Side-chain changes in an antibody Fv designed against a Desulfosarcina head decoration protein

Target sequence: MEVQDTEVVSQLIAGETHEMKPVTIASGAGELARGTVLGLVTASNQYNQHNPAGSDGTETARAILVGDVDATSEDVSALAYVLGKFRTSDLIWPGGITDTQKEAALLDLQDRGILVDTDWS

Starting Fv, heavy (HC) and light (LC) variable domains: VH: EVKLLESGPGLVQPSQTLSLTCTVSGFSLSTRSVSWVRQPPGKGLEWIAAIFGNGVKKYNSALKSRLSINRDTSKSQVFLKMNSLQTEDTAIYFCTRLMGNTEDGYWGPGTMVTVSS VL: DIQMTQSPPSLSASLGDKVTITCQASQDVYELLAWYQQKPGKAPRQLIRYVSNLDLGTPSRFSGSGSGRDFSFSISNVASEDIASYYCLQWFDLYTFGAGTKLEIK

Predicted structure:
């Protein structure tokens, strides 16, 4: 694997890839697949798909969904990665995200200790 | 209320392409995932592919080079194509909702596909 | 990819017995494991999700346990309607069924 986008700033908190925490996925988030980039709704402390155009807190990428969930009709307890190392191609982005928005989200994730490498050489 | 129904060719020849359709009702393909699972006669279950409500596609790694999953949400149909068929692809093919955090009570009855000269 | 090693491949039991089936994952799948029943000639049916949570309509004589990589499924007081094949399923990364266990009643 090529090391392309590694930043020094997150090394102290980017430790092991097994750092997961329980989260609540908000009702109405629908079916989300493993690897979905998540944001936090600041008013409720519930997670939803990252929404770069949002204003409820989900516009900041914060975590990565561990397993597939169906949060269509109710809040769902799930696991999310809050630290670790990931490939860009393994992440699932919201529809219509631009390259600029994706780059901003990757920086937000790196600031939290979620390191993302490119799978391209 | 939720229903899934497979349809397919029944008998196909080796090297041909399998085309299967899953027609669903009682839910929207734009919000719910559908998987394909196959079972060779007398053998176990093998997950093949899934398509999620947001269009994310997943494939069994051993079969991925031969598989394509697609859908038409307006017609409530999910499609599976499998290229380069061999006799080992003979199986009952099911469409189903495999979602681990909710009750899974929704499988189609399956459609038999026989790959034979 | 995650491999699921299920054993035994078959069981023969008397009515009223307790039987246990095991699955071992090639890596940690946490709690993302389910158990399926397939009666002869029928589509499969999920019995248990999240290792131990009984689905609606699953009799209480069915149980699941385990964590991480090692999981067990048990039927207490085996009944004639329990004649079926049983499969574990992991859904942590993609979907992998175990090879199955055929239960027969003698």
């Amino acid at each position: 694997m090529e090391v392309q986008d590694t930043e020094v700033v997150s090394q102290l908190i980017a430790g092991e890839t097994h750092e997961m925490k329980p989260v609540t996925i908000a009702s109405g988030a629908g079916e989300l697949a493993r690897g979905t980039v998540l944001g936090l709704v600041t008013a409720s402390n519930q997670y939803n798909q990252h929404n770069p155009a949002g204003s409820d807190g989900t516009e900041t990428a914060r975590a990565i969904l561990v397993g597939d969930v169906d949060a269509t009709s109710e809040d769902v307890s799930a696991l999310a990665y809050v630290l670790g190392k990931f490939r860009t191609s393994d992440l699932i982005w919201p529809g219509g995200i631009t390259d600029t928005q994706k780059e901003a989200a990757l920086l937000d994730l790196q600031d939290r200790g979620i390191l993302v490498d490119t799978d391209w050489s | 209320e939720v229903k899934l129904l497979e349809s397919g060719p029944g008998l196909v020849q080796p090297s041909q392409t399998l085309s299967l359709t899953c027609t669903v009702s009682g839910f929207s393909l734009s919000t719910r995932s559908v998987s394909w699972v196959r079972q060779p006669p007398g053998k176990g279950l093998e997950w093949i592919a899934a398509i999620f409500g947001n269009g994310v596609k997943k494939y069994n790694s051993a079969l991925k080079s031969r598989l394509s999953i697609n859908r038409d949400t307006s017609k409530s149909q999910v499609f599976l194509k499998m290229n380069s068929l061999q006799t080992e692809d003979t199986a009952i093919y099911f469409c189903t909702r495999l979602m681990g955090n909710t009750e899974d009570g929704y499988w189609g009855p399956g459609t038999m596909v026989t790959v034979s000269s | 990819d995650i491999q699921m090693t299920q054993s035994p491949p078959s069981l023969s039991a008397s009515l009223g017995d307790k039987v246990t089936i095991t699955c071992q994952a090639s890596q940690d799948v946490y709690e993302l494991l389910a158990w399926y029943q397939q009666k002869p000639g029928k589509a499969p049916r999920q019995l248990i999700r999240y290792v131990s949570n009984l689905d609606l309509g699953t009799p209480s004589r069915f149980s699941g346990s385990g964590s991480g990589r090692d999981f067990s499924f048990s039927i207490s007081n085996v009944a004639s309607e329990d004649i079926a094949s049983y499969y574990c399923l992991q859904w942590f990364d993609l979907y992998t069924f175990g090879a199955g266990t055929k239960l027969e009643i003698k």

Numbering is sequential along each chain, and residues without an HC or LC label belong to the target. The site spans several strands and loops. In the starting design, the HC mainly meets acidic Glu31, Asp68 and Asp70, while the LC meets Arg34 and nonpolar Met20 and Val66. All structures and outcomes are computed, and none has experimental confirmation.

Carrying LC glutamate 31 to phenylalanine, the first candidate's complex is predicted to be more stable than the starting one. The glutamate has no steady contact, whereas the ring rests on Ala78 and Leu79, probably burying nonpolar surface that suits a carboxylate poorly. LC Tyr30 also reaches Leu79 and LC Trp91 reaches Gly67, although LC Phe92 stops packing against Arg34. This candidate becomes the running best.

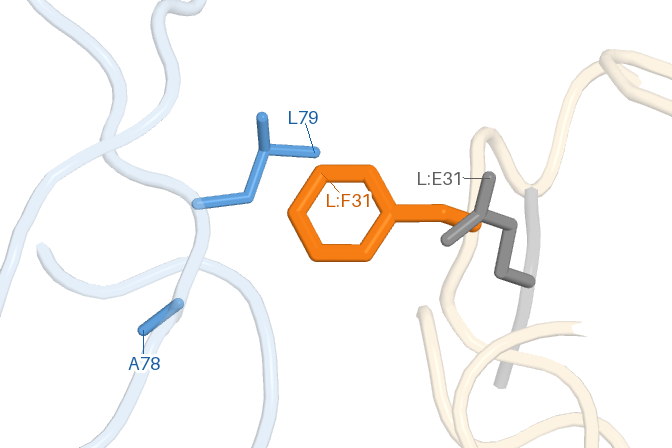
LC glutamate 31 to phenylalanine beside Ala78 and Leu79, with the old side chain gray, the new one orange and target residues blue. Throughout, dashed lines are the polar contacts of just the one model drawn; the text follows the consensus of the predictions, so the two can differ.

Following LC tyrosine 30 to histidine, predicted binding is essentially unchanged. Both rings in this CDR-L1 position lie against Met20 and Leu79, so the smaller one seems to do the same job. The running best keeps tyrosine.

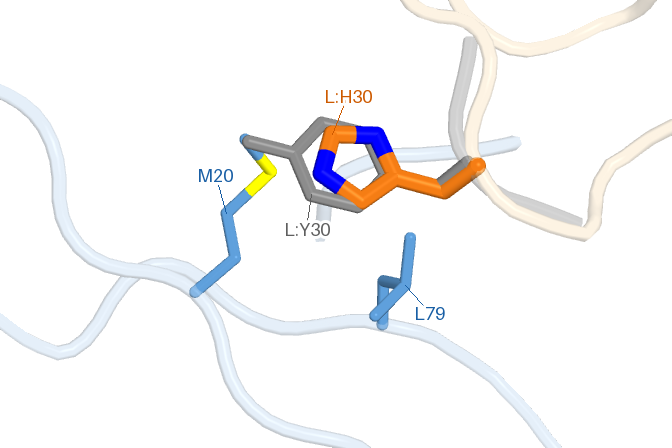
LC tyrosine 30 to histidine, with Met20 and Leu79.

In the variant combining HC phenylalanine 52 to proline, LC tyrosine 50 to histidine and LC phenylalanine 92 to threonine, the modelled hold on the target is far weaker. The antibody cannot be placed reliably. In the running best, HC Phe52 covers Ala33 and Asp68, LC Tyr50 hydrogen-bonds to the Ser77 backbone, and LC Phe92 contacts Met20, Val66 and Leu79. Shrinking three aromatic side chains may remove too much surface, but no single change can be blamed. All are discarded.

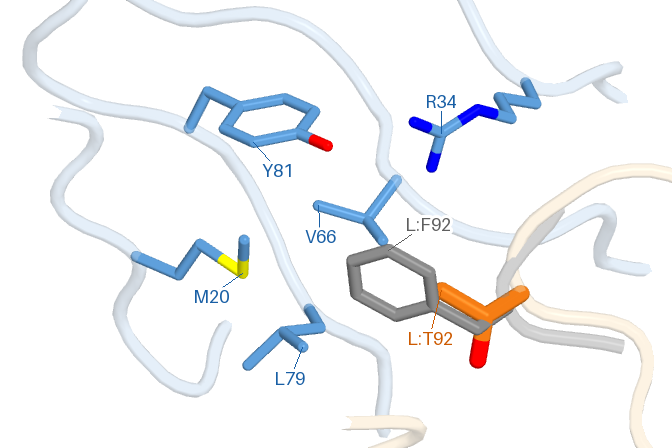
LC phenylalanine 92 to threonine, overlaid on the earlier pose, with Met20, Arg34, Val66, Leu79 and Tyr81.

For LC phenylalanine 92 to histidine, predicted affinity is improved. The histidine in CDR-L3 preserves packing on Met20 and Val66 and the main-chain hydrogen bond to Arg34, but gives up Leu79. These contacts do not account for the gain. The change is carried forward.

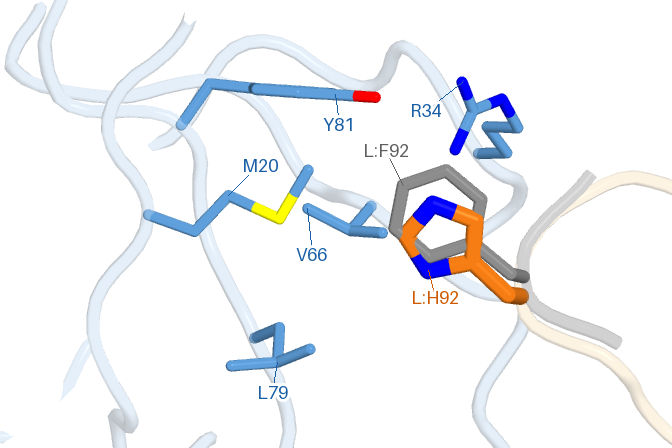
LC phenylalanine 92 to histidine, with Met20, Arg34, Val66, Leu79 and Tyr81.

With LC histidine 92 to glutamine, the modelled complex appears far less stable than the running best. No dependable binding mode emerges. Glutamine shares some of histidine's polarity but is flexible and lacks a ring, which suggests that Met20 and Val66 favor a flat, rigid partner. Histidine stays.

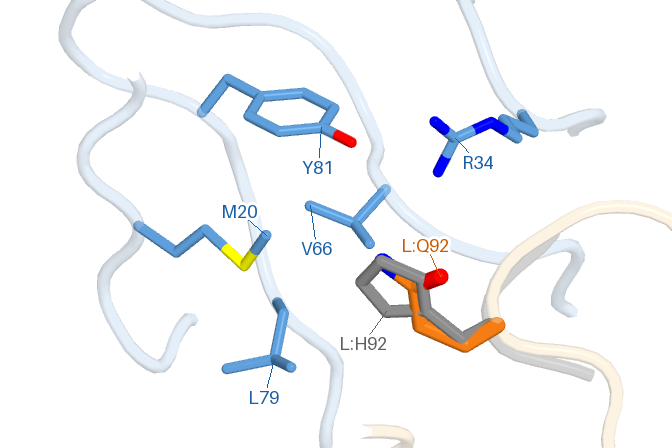
LC histidine 92 to glutamine, with Met20, Arg34, Val66, Leu79 and Tyr81.

When LC tyrosine 30 to histidine is tried again, the complex shows improved predicted binding. Either residue still touches Met20 and Leu79, so the contacts offer no explanation. The background now contains LC His92, and the value of the change may depend on that neighbor, which shares Met20. LC His30 joins the running best.

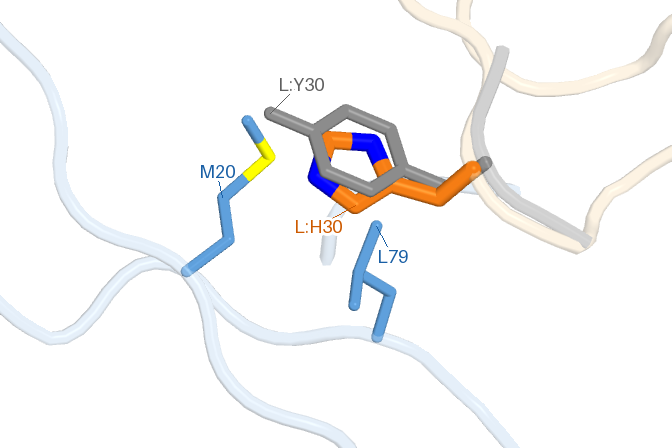
LC tyrosine 30 to histidine, with Met20 and Leu79.

In the LC tyrosine 50 to aspartate variant, the predicted hold is weaker. The CDR-L2 tyrosine lies against Ser77 and hydrogen-bonds to its backbone, while aspartate, probably too short, finds no lasting partner. LC Phe31 also loses a contact with Pro22. New packing of HC Asn101 on Val76 and HC Thr102 on Asp70 apparently does not compensate, and tyrosine is retained.

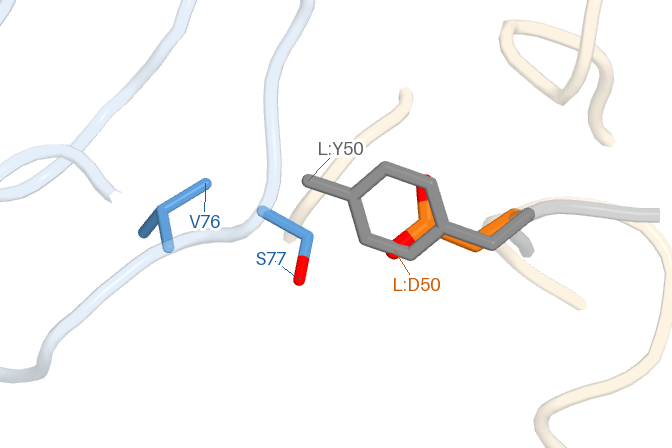
LC tyrosine 50 to aspartate, with Val76 and Ser77.

For HC arginine 32 to lysine, HC lysine 58 to arginine and LC histidine 92 back to phenylalanine together, computed affinity is improved. HC Lys32 keeps the Asp70 salt bridge and adds a hydrogen bond to Thr72, though it leaves Glu31. HC Arg58 exchanges a salt bridge with Asp68 for a hydrogen bond to the Arg34 backbone. LC Phe92 contacts Met20 and Leu79 as well as Val66, and HC Arg97 now pairs with Asp70. Fuller nonpolar coverage and a second positive charge at Asp70 could both help, but the contributions cannot be separated. All three changes enter the running best.

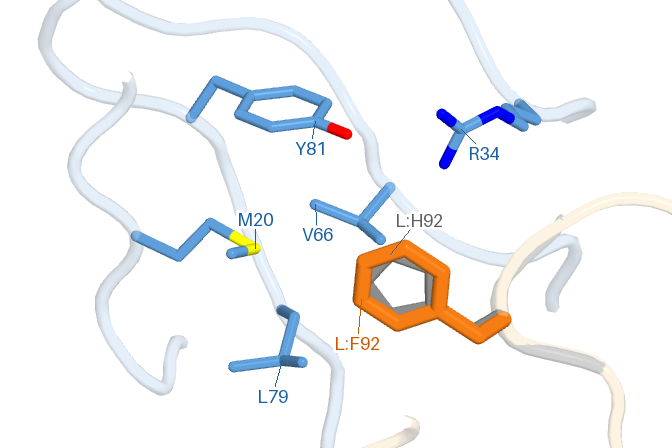
LC histidine 92 to phenylalanine, with Met20, Arg34, Val66, Leu79 and Tyr81.

Carrying HC serine 33 to aspartate, the complex is predicted to be much less stable. Its geometry becomes uncertain. The CDR-H1 serine hydrogen-bonds to Glu31 through both side chain and backbone, and aspartate would replace a donor with a negative charge that likely repels the glutamate. The candidate is set aside.

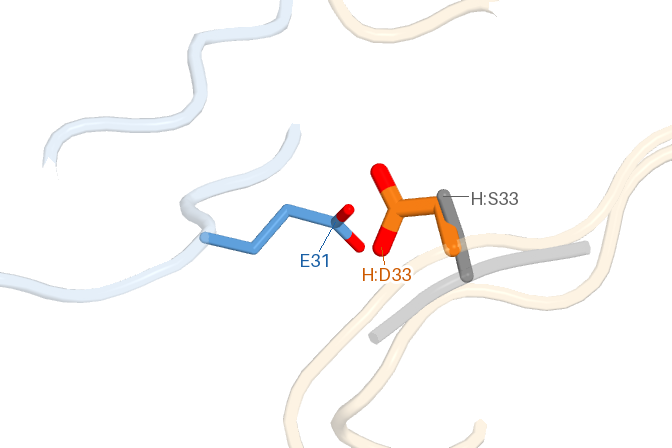
HC serine 33 to aspartate, overlaid on the earlier pose, with Glu31.

Following HC phenylalanine 52 to histidine, HC asparagine 101 to arginine and LC tryptophan 91 to arginine, modelled binding is severely impaired. HC His52 keeps Ala33 but loses Asp68. HC Arg101 forms a salt bridge with Glu74 in place of the asparagine's contacts with Val69 and the Asp70 backbone. LC Arg91 only grazes Gly67 and Asp68, where tryptophan provides packing and a hydrogen bond. HC Met99 and LC Tyr95 also lose packing on this stretch. Added positive charge thus seems a poor substitute for close fit, and none of the changes is kept.

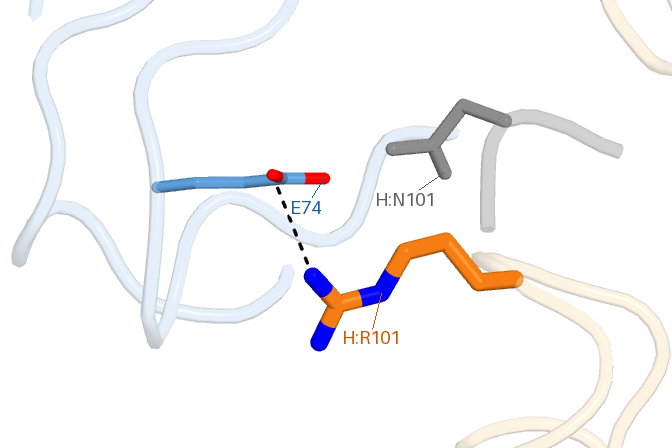
HC asparagine 101 to arginine, with the old binder overlaid on the new pose and Glu74 shown.

In the variant with HC lysine 32 to asparagine, HC asparagine 101 to alanine and LC phenylalanine 92 to glycine, the predicted hold is far weaker. HC Asn32 loses Asp70 and Thr72 and merely brushes Glu31, and HC Ala101 has no steady contact. LC Gly92 retains the main-chain bond to Arg34 but cannot cover the nonpolar patch. HC Arg97 gains a salt bridge with Glu31, apparently too little to offset the combined losses. The running best stands.

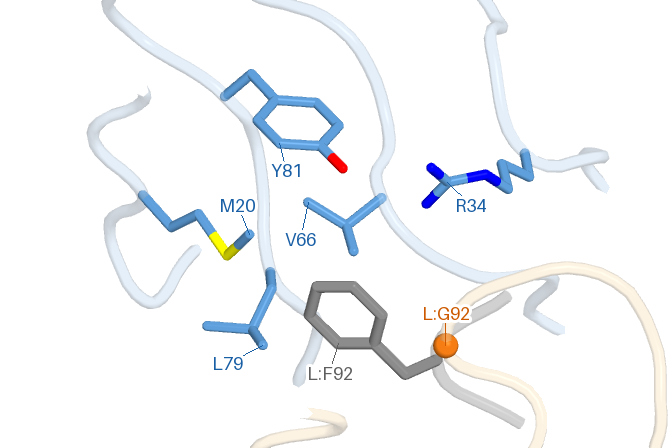
LC phenylalanine 92 to glycine, with Met20, Arg34, Val66, Leu79 and Tyr81.

For HC lysine 32 to tyrosine, predicted affinity is greatly compromised. The ring rests against Glu31 and Thr72, but the Asp70 salt bridge and Thr72 hydrogen bond vanish, and HC Asn101 leaves Val69. Since both arginine and lysine pair with Asp70, positive charge probably matters more here than bulk. Lysine remains.

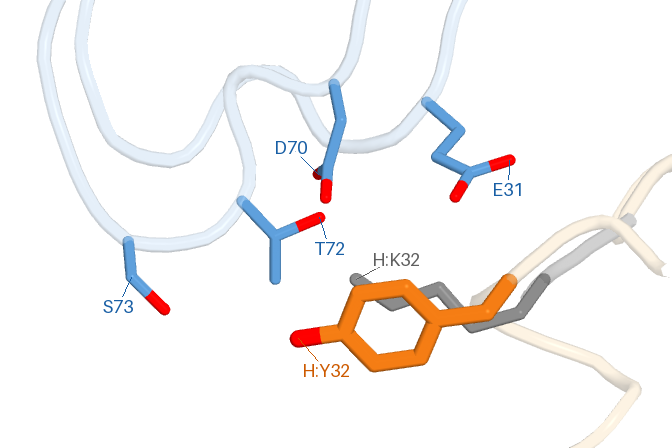
HC lysine 32 to tyrosine, with Glu31, Asp70, Thr72 and Ser73.

With LC phenylalanine 31 to tyrosine, the modelled complex appears less stable than the running best. Tyrosine hydrogen-bonds to the Ala78 backbone and keeps Leu79, but no longer packs against Pro22 or Ala78. Packing also lapses between LC Tyr50 and Ser77, LC Phe92 and Leu79, and LC Tyr95 and Asp68. Accommodating the hydroxyl may shift the light chain, and phenylalanine is kept.

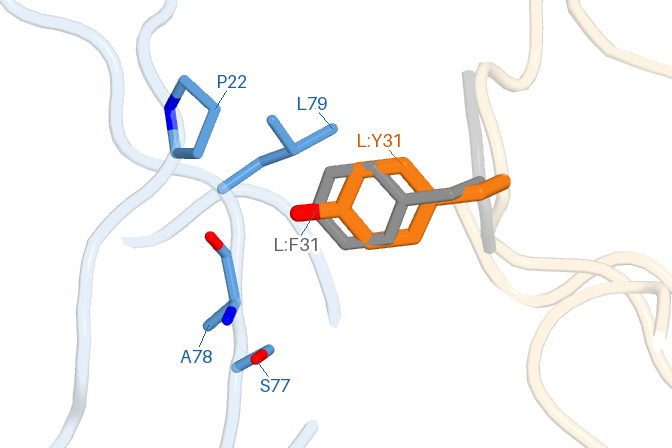
LC phenylalanine 31 to tyrosine, with Pro22, Ser77, Ala78 and Leu79.

Following HC arginine 58 to lysine, LC valine 51 to isoleucine and LC aspartate 93 to proline, predicted binding is heavily impaired. HC Lys58 trades the Arg34 backbone bond for the Asp68 salt bridge, and LC position 51 has no steady contact either way. LC Pro93 loses the salt bridge with Arg34 and only skims that residue and Ser10. HC Asn101 also releases Val69 and Asp70, and LC Phe31 releases Pro22. Losing two links to Arg34 is a plausible cause, although no change is tested alone. The candidate is dropped.

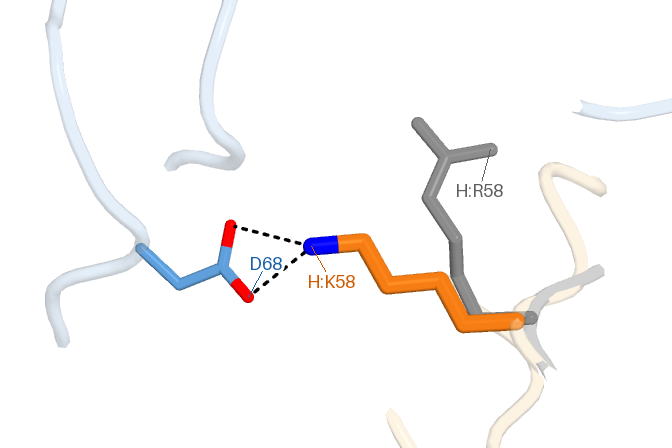
HC arginine 58 to lysine, with the old binder overlaid on the new pose and Asp68 shown.

The best design overall carries HC Lys32, HC Arg58, LC His30 and LC Phe31, with LC position 92 back at phenylalanine. It has a confidently modelled interface and is predicted to bind far better than the start.

Final sequence: VH: EVKLLESGPGLVQPSQTLSLTCTVSGFSLSTKSVSWVRQPPGKGLEWIAAIFGNGVKRYNSALKSRLSINRDTSKSQVFLKMNSLQTEDTAIYFCTRLMGNTEDGYWGPGTMVTVSS VL: DIQMTQSPPSLSASLGDKVTITCQASQDVHFLLAWYQQKPGKAPRQLIRYVSNLDLGTPSRFSGSGSGRDFSFSISNVASEDIASYYCLQWFDLYTFGAGTKLEIK

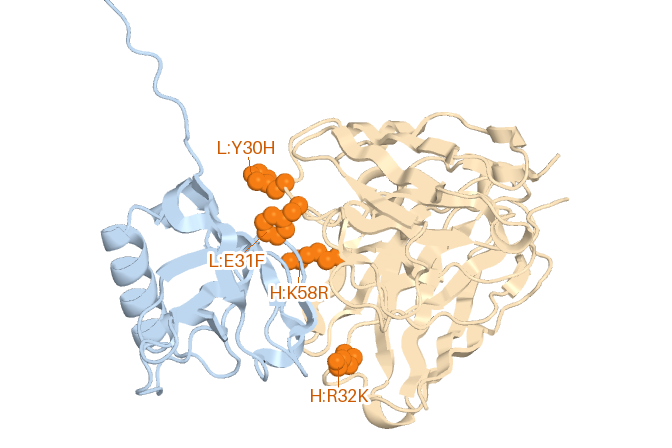
The final complex, with the target pale blue, the binder pale orange and side chains that differ from the start as orange spheres.

On the light chain, the predictions favor rings against the target's nonpolar patch: phenylalanine at LC 31 for Pro22, Ala78 and Leu79, histidine at LC 30, and phenylalanine or histidine at LC 92 for Met20 and Val66, with LC Tyr50 nearby at Ser77. On the acidic side, they favor a positive side chain at HC 32 for Asp70 and a small neutral donor at HC 33 for Glu31. With less certainty, because these were changed only in combination, they support HC Phe52, HC Asn101 and LC Trp91 along Gly67 to Asp70, and HC Arg58 and LC Asp93 at Arg34. They disfavor acidic residues at HC 33, LC 31 and LC 50, a hydroxyl on the LC 31 ring, loss of the ring at LC 92, and loss of the charge at HC 32.